Researcher: The target is a KH domain-containing protein from Spiroplasma.

Target sequence: MYVTLLERLIEPILLDKICEVEIRELVEKNHYDLILMVPKSLISVLIGKKGNTIRALSTIIESKAYLENNTIKLVINEF

Starting antibody Fv: VH: QVQLVQSGAEVKKPGASVKVSCKAFGYTDDKYSIHWVRQAPGQGLEWVGWIRERKGNTNYAQKFQGRVTMTRDTSISTAYMELSRLRSDDTAVYYCARTIISQYKIDIWGQGTMVTVSS VL: DIQMTQSPSSVSASVGDRVTIACRASESVNVWVNWYQQRPGKAPQLLIYAASRLQSGVPSRFSGSGSGTDFTLTINSLQPEDFATYYCQQTGGYPYTFGGGTKLEIK

A model of the two together, with the target as the first chain:
Amino acid sequence: MYVTLLERLIEPILLDKICEVEIRELVEKNHYDLILMVPKSLISVLIGKKGNTIRALSTIIESKAYLENNTIKLVINEF
Amino acid sequence: QVQLVQSGAEVKKPGASVKVSCKAFGYTDDKYSIHWVRQAPGQGLEWVGWIRERKGNTNYAQKFQGRVTMTRDTSISTAYMELSRLRSDDTAVYYCARTIISQYKIDIWGQGTMVTVSS
Amino acid sequence: DIQMTQSPSSVSASVGDRVTIACRASESVNVWVNWYQQRPGKAPQLLIYAASRLQSGVPSRFSGSGSGTDFTLTINSLQPEDFATYYCQQTGGYPYTFGGGTKLEIK
Repeated sequence: MYVTLLERLIEPILLDKICEVEIRELVEKNHYDLILMVPKSLISVLIGKKGNTIRALSTIIESKAYLENNTIKLVINEF
Repeated sequence: QVQLVQSGAEVKKPGASVKVSCKAFGYTDDKYSIHWVRQAPGQGLEWVGWIRERKGNTNYAQKFQGRVTMTRDTSISTAYMELSRLRSDDTAVYYCARTIISQYKIDIWGQGTMVTVSS
Repeated sequence: DIQMTQSPSSVSASVGDRVTIACRASESVNVWVNWYQQRPGKAPQLLIYAASRLQSGVPSRFSGSGSGTDFTLTINSLQPEDFATYYCQQTGGYPYTFGGGTKLEIK
């Protein structure tokens, strides 16, 4: 499941603050929108310097989706 | 079939505590949260909070902070909500409800537990 | 807390009618609104999630729309089993507040 994968990827980054975020999944056929809901204070941590962190997360998740014949988009939304 | 079964009705006096249980059947391997929602007689729905089964972390509505405690026992697939320092306006049906994937989509509900607080 | 203002509080309609129920959020909740049906003496059941997504097993006569602050539930061609109370709920911010409900009664 893509929600579980994203949670496992961000848990080492957020540690105890993992309880402040939610991961939501919207599915239409084989297309997934994976939405990471975060408080404003955590957005920069998850985006990373020049977007490097969010890009790396997206690459991993998109690779898993590709192997399963799915498409996926990772989006960060503020609560 | 996935099913949530709650403990029976409770009658309490003001100042007491109540602990409601919610046992899950037929559900085995997903990440999920148990939400608690209450409904006073003839009134609408009010969200109390959730507990995440895997990690046991919680989020409570501010109104209930300091009076509610949500716990779970993963070995018997049972979640609990304890509400302390009860008052008459806590009289309500208390529902547990479950999300399959995330904390926002509540798609499976228990039958409800009536808690009556009267002097 | 984000207030969810639901209207009307009650509506009378006949089998076969089309009914629209509205919810307005006090601040933007993006698409994060769910709709529930509650029959008398029963627990609520999810109909619509994320404003417009139909829950599995729910008849296609139910539909939802909206984003931001304004949301609607539409029931096309009412059936006898649709006479119930309907609630919206926002999940865009904690606490996850519900609307006040709309009681749909047979005319």

Modeller: All structures and binding effects here come from computation, not measurement.

Researcher: Numbering sequentially along each chain, the first mutation is heavy Arg52→Met. The arginine forms a salt bridge with target Glu7. What happens?

Modeller: The design ties by the score, so the start remains the incumbent. Methionine makes no lasting target contact, which suggests this salt bridge is dispensable, perhaps because heavy Arg54 also pairs with target Glu7.

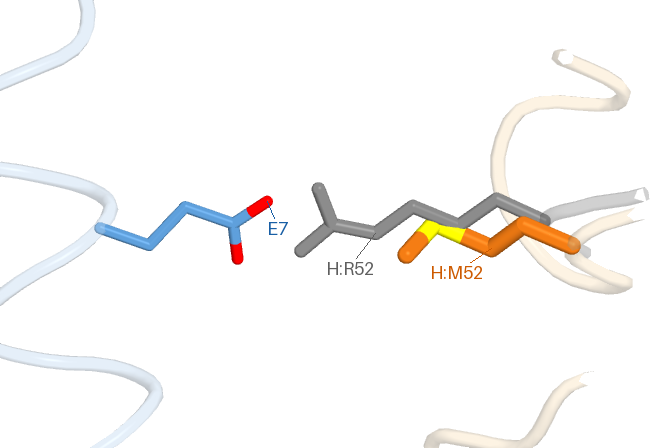
Heavy Arg52→Met beside target Glu7, with the old side chain gray, the new one orange and target residues blue. Throughout, dashed lines are the polar contacts of just the one model drawn; the text counts only contacts that most of the models share.

Researcher: What about heavy Ile101→Pro with heavy Tyr104→Ala, both in CDR-H3? The isoleucine rests against target Glu25, while the tyrosine lies against target Arg24 and hydrogen-bonds to the Glu25 backbone.

Modeller: That is a predicted gain, and both mutations carry forward. Proline only grazes target Ile23 and Arg24, alanine keeps the Arg24 contact, and heavy Arg54 loses its bridge to target Glu7. The contacts don't explain the gain. The loop may fit more comfortably, but neither mutation can take sole credit.

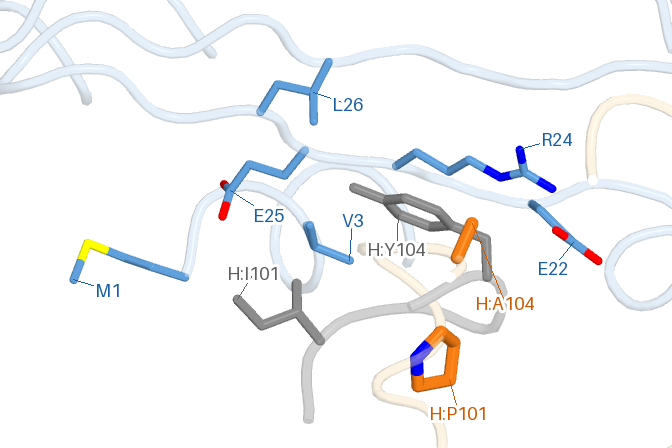
Heavy Ile101→Pro and Tyr104→Ala near target Glu22, Arg24 and Glu25.

Researcher: Next come light Arg53→Ser and light Tyr96→His. The arginine, in CDR-L2, lies against target Leu26 and hydrogen-bonds to the target Val27 backbone. The tyrosine, in CDR-L3, hydrogen-bonds to target Arg24.

Modeller: The prediction is essentially unchanged, and the incumbent stays. Serine has no stable contact and histidine only brushes target Arg24. Heavy Arg54 regains its bridge to target Glu7, which may offset those losses.

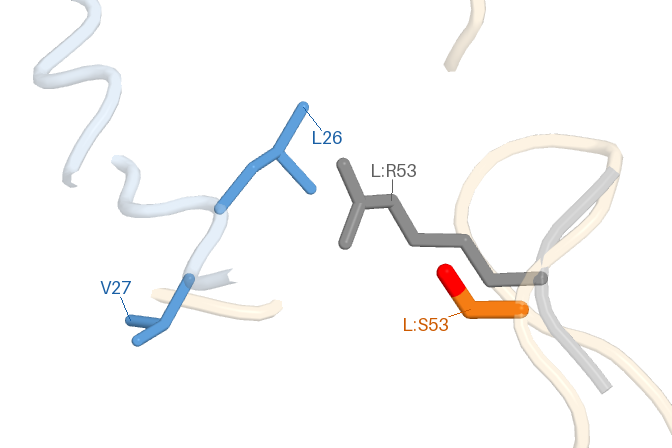
Light Arg53→Ser beside target Leu26 and Val27.

Researcher: Light Trp32, in CDR-L1, sits against target Arg24, Leu26, Ile35 and Met37. How does light Trp32→Met fare?

Modeller: It is far inferior to the incumbent by the score. Methionine reaches target Arg24 and Ile35 but loses Leu26 and Met37. A thin, flexible side chain probably cannot cover this largely hydrophobic patch as the broad indole ring does.

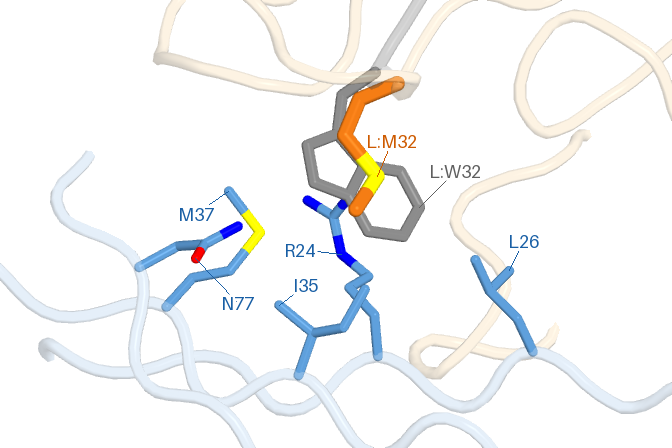
Light Trp32→Met among target Arg24, Leu26, Ile35 and Met37.

Researcher: And light Gly92→Pro in CDR-L3, where glycine just skims target Arg24, Met37 and Phe79?

Modeller: A large predicted loss. Proline skims the same residues and heavy Arg54 regains target Glu7, so contacts offer no explanation. Proline's restricted backbone may strain the loop beside light Thr91, whose own backbone hydrogen-bonds to target Arg24.

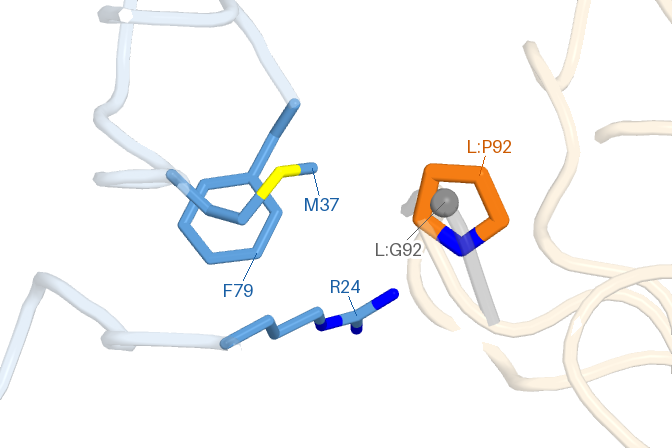
Light Gly92→Pro near target Arg24, Met37 and Phe79.

Researcher: What does light Trp32→Tyr do, at the position covering target Arg24, Leu26, Ile35 and Met37?

Modeller: By the score, this design is far inferior. Tyrosine retains only target Arg24. An aromatic ring alone seems insufficient, and together with the methionine result this points to a need for tryptophan's size and shape.

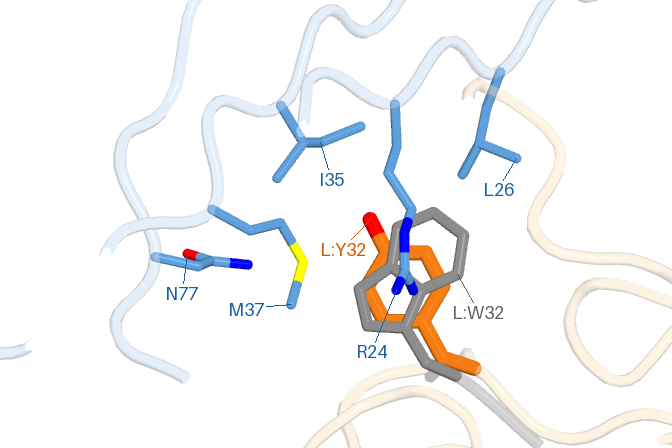
Light Trp32→Tyr among target Arg24, Leu26, Ile35 and Met37.

Researcher: Light Arg53→Val replaces the arginine that meets target Leu26 and the Val27 backbone. How does it compare?

Modeller: It brings a predicted loss, and valine holds no steady contact. Serine gave up the same contacts in a design that tied, so their absence is not the whole story. Valine's branched, nonpolar side chain may suit the site poorly, or serine's partner mutation may have masked a cost.

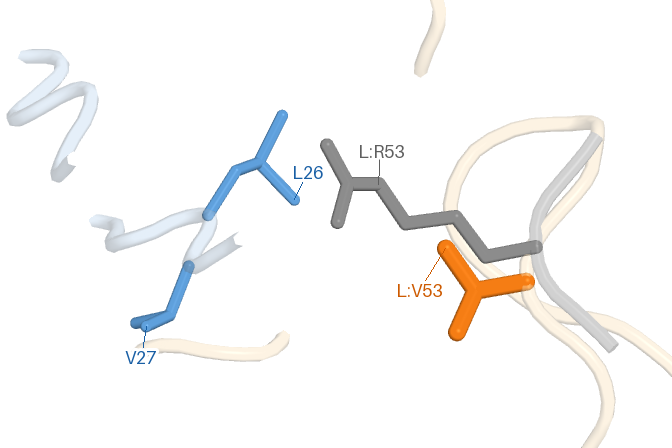
Light Arg53→Val beside target Leu26 and Val27.

Researcher: In CDR-L1, light Asn30 lightly touches target Asn77. What about light Asn30→Trp?

Modeller: It comes out level, so the incumbent stands. The new ring leans on target Asn77 and hydrogen-bonds to the Glu78 backbone. Other light residues gain contacts with target Leu26, Asp33 and Asn77, but heavy Lys55 loses its bridge to target Glu11 and heavy Ser102 leaves target Val3. These changes may cancel.

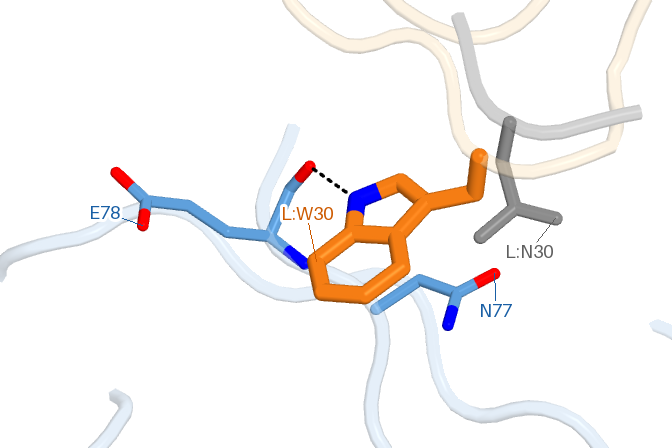
Light Asn30→Trp beside target Asn77 and Glu78.

Researcher: And light Arg53→Lys, again replacing the contact with target Leu26 and the Val27 backbone?

Modeller: There is no appreciable predicted change, and arginine stays. Lysine still rests on target Leu26 and trades the backbone hydrogen bond for a salt bridge with target Glu28. Another long, positive side chain appears to be a fair substitute.

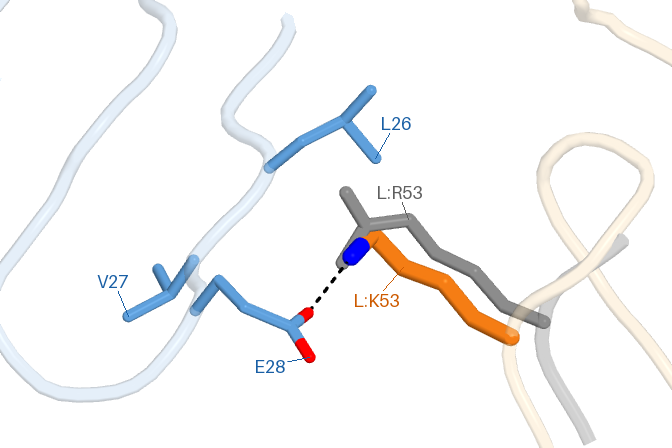
Light Arg53→Lys near target Leu26, Val27 and Glu28.

Researcher: Heavy Thr99, in CDR-H3, has no consistent target contact. What comes of heavy Thr99→Tyr?

Modeller: This design is superior by the score and becomes the incumbent. Tyrosine lies against target Glu22 and hydrogen-bonds to both Glu22 and Arg24, so its longer reach and hydroxyl probably account for the gain. Heavy Pro101 also settles against target Glu22, and heavy Arg54 regains Glu7. In exchange, light Tyr94 loses its bond to target Glu22 and heavy Ser102 leaves target Val3.

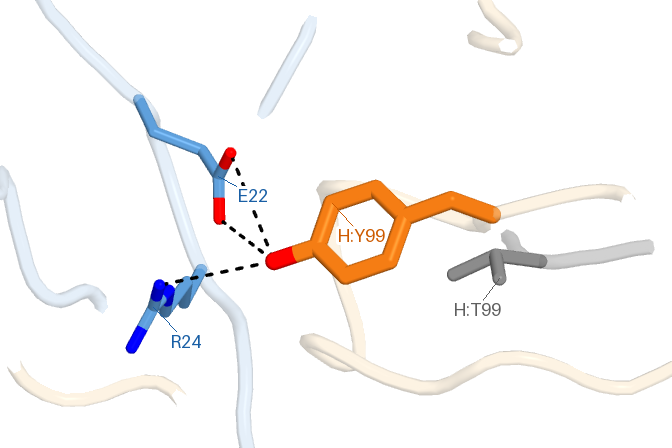
Heavy Thr99→Tyr beside target Glu22 and Arg24.

Researcher: How about heavy Ala104→Asn, where alanine sits against target Arg24?

Modeller: The predicted loss is large. Asparagine still meets target Arg24, and heavy Ser102 recovers target Val3, so the contacts don't account for it. Since tyrosine once occupied this position, size alone is an unlikely cause. Burying a polar amide without hydrogen-bond partners may be the cost.

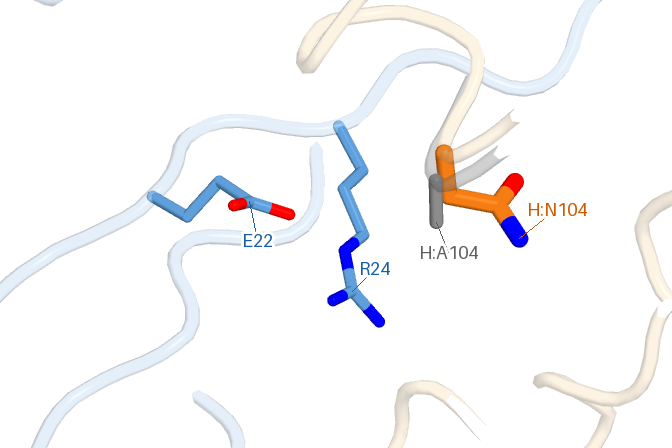
Heavy Ala104→Asn near target Glu22 and Arg24.

Researcher: Now take heavy Pro101→Trp with light Arg53→Lys. The proline contacts target Glu22, and the arginine target Leu26 and the Val27 backbone.

Modeller: The pair is inferior by the score. Tryptophan only grazes target Glu22, Ile23 and Arg24, while lysine bonds to the target Val27 backbone and pairs with Glu28. New polar contacts elsewhere with target Glu7 and Glu22 don't compensate. Lysine alone was neutral on the previous incumbent, so the bulky tryptophan is the likelier cause.

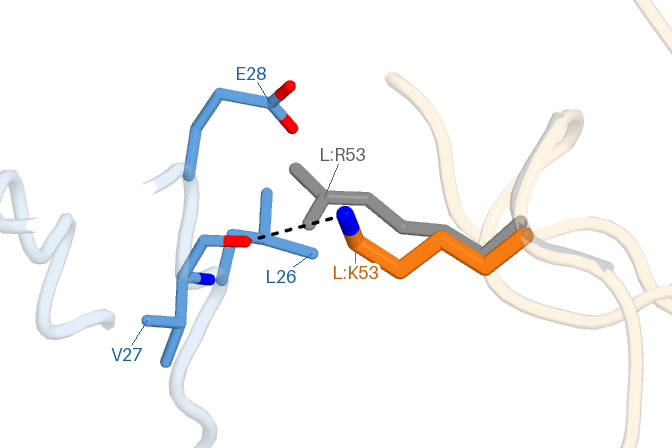
Light Arg53→Lys near target Leu26, Val27 and Glu28.

Researcher: What of heavy Arg54→Tyr with light Val31→Ala? The arginine, in CDR-H2, bridges to target Glu7, and the valine, in CDR-L1, brushes target Leu26.

Modeller: They tie with the incumbent and are not kept. Neither new side chain holds a target contact, which suggests that both old contacts contribute little.

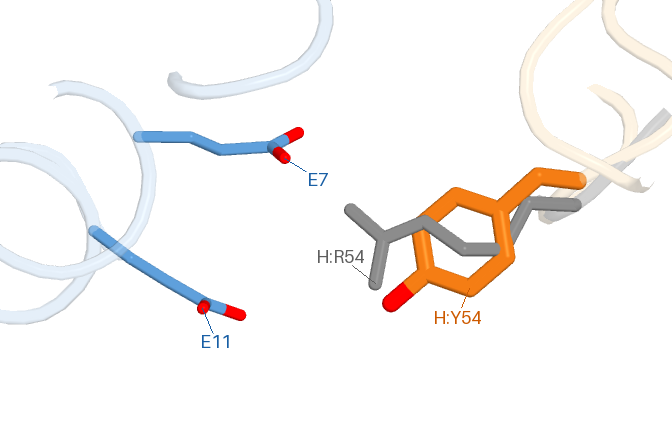
Heavy Arg54→Tyr near target Glu7 and Glu11.

Researcher: Another design combines light Arg53→Tyr and light Gly92→Gln. The arginine meets target Leu26 and the Val27 backbone, and the glycine now skims target Met37, Glu78 and Phe79.

Modeller: The result is even by the score, leaving the incumbent in place. Tyrosine keeps target Leu26, joined by light Ala50, but drops the backbone bond. Glutamine hydrogen-bonds to the target Glu78 backbone, while heavy Asn57 leaves target Cys19. Light position 92 can apparently take a side chain, which fits a problem specific to proline.

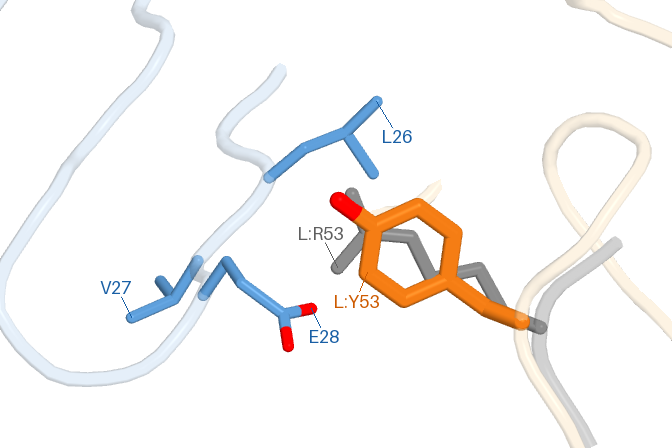
Light Arg53→Tyr near target Leu26, Val27 and Glu28.

Researcher: In the incumbent, heavy Lys55 of CDR-H2 makes only glancing contact with target Glu11 and Ile18. What does heavy Lys55→Tyr give?

Modeller: Neither a predicted gain nor a loss, so lysine stays. The ring settles against target Ile18 and Cys19, and heavy Asn57 gains a hydrogen bond to the Cys19 backbone. That nonpolar surface plausibly suits a ring, but the added contacts bring no clear advantage.

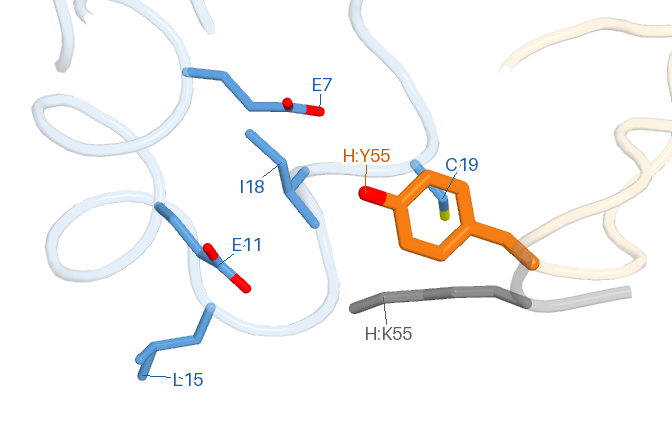
Heavy Lys55→Tyr near target Glu11, Ile18 and Cys19.

Researcher: And heavy Lys55→Tyr together with heavy Pro101→Ile? The lysine grazes target Glu11 and Ile18, and the proline rests on target Glu22.

Modeller: The combination is superior by the score and becomes the incumbent. Tyrosine covers target Ile18 and Cys19 and now hydrogen-bonds to Glu7. Isoleucine, the starting residue, keeps the target Glu22 contact. Light Tyr94 and Tyr96 gain bonds to that glutamate, and heavy Asn57 to the target Cys19 backbone. Since tyrosine alone tied, isoleucine seems to make the difference, perhaps by relaxing the loop, though it may need the tyrosine too.

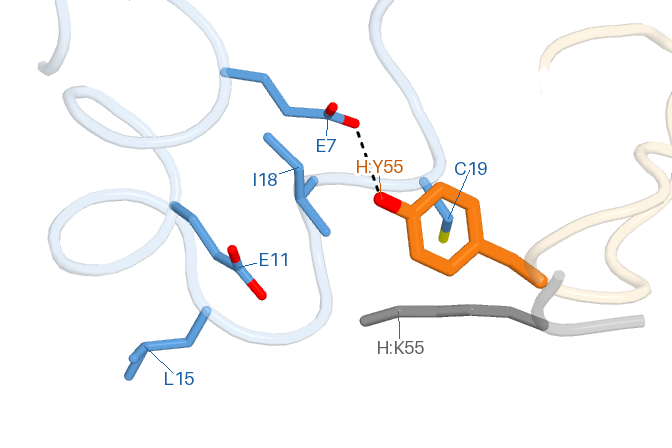
Heavy Lys55→Tyr near target Glu7, Ile18 and Cys19.

Researcher: Which design is best overall?

Modeller: That one. It differs from the start by heavy Lys55→Tyr, Thr99→Tyr and Tyr104→Ala, is far superior to it by the score, and has a confidently predicted interface.

Final sequence: VH: QVQLVQSGAEVKKPGASVKVSCKAFGYTDDKYSIHWVRQAPGQGLEWVGWIRERYGNTNYAQKFQGRVTMTRDTSISTAYMELSRLRSDDTAVYYCARYIISQAKIDIWGQGTMVTVSS VL: DIQMTQSPSSVSASVGDRVTIACRASESVNVWVNWYQQRPGKAPQLLIYAASRLQSGVPSRFSGSGSGTDFTLTINSLQPEDFATYYCQQTGGYPYTFGGGTKLEIK

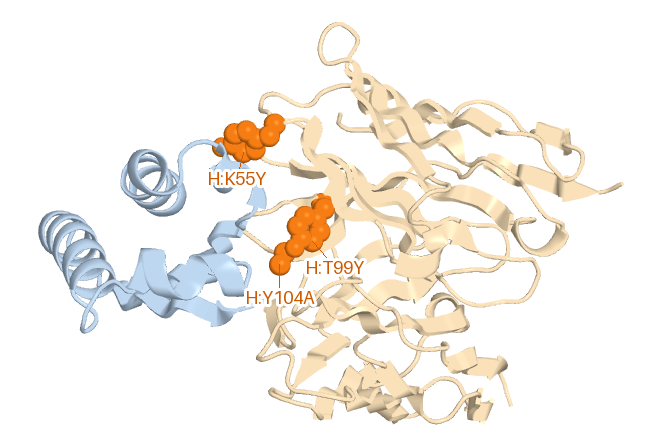
The whole final complex, with the target pale blue, the binder pale orange and side chains that differ from the start as orange spheres.

Researcher: So what does this target want from a binder?

Modeller: The predictions favor an interface centered on the target strand that carries Glu22, Arg24 and Leu26. Its charged pair suits tyrosines: heavy Tyr99 and light Tyr96 hydrogen-bond to both residues, and light Tyr94 to the glutamate. Light Trp32 supplies a broad ring over target Arg24, Leu26 and Ile35. Nearby, the favored residues are a small alanine at heavy 104 and an aliphatic isoleucine at heavy 101, the latter combined with heavy Tyr55 against target Ile18 and Cys19.

Light 53 does well with arginine or lysine, and individual salt bridges to target Glu7 appear optional. The predictions disfavor smaller replacements for light Trp32, proline at light 92, valine at light 53, asparagine at heavy 104 and probably tryptophan at heavy 101. Extra contacts at the rim do not by themselves promise a predicted gain.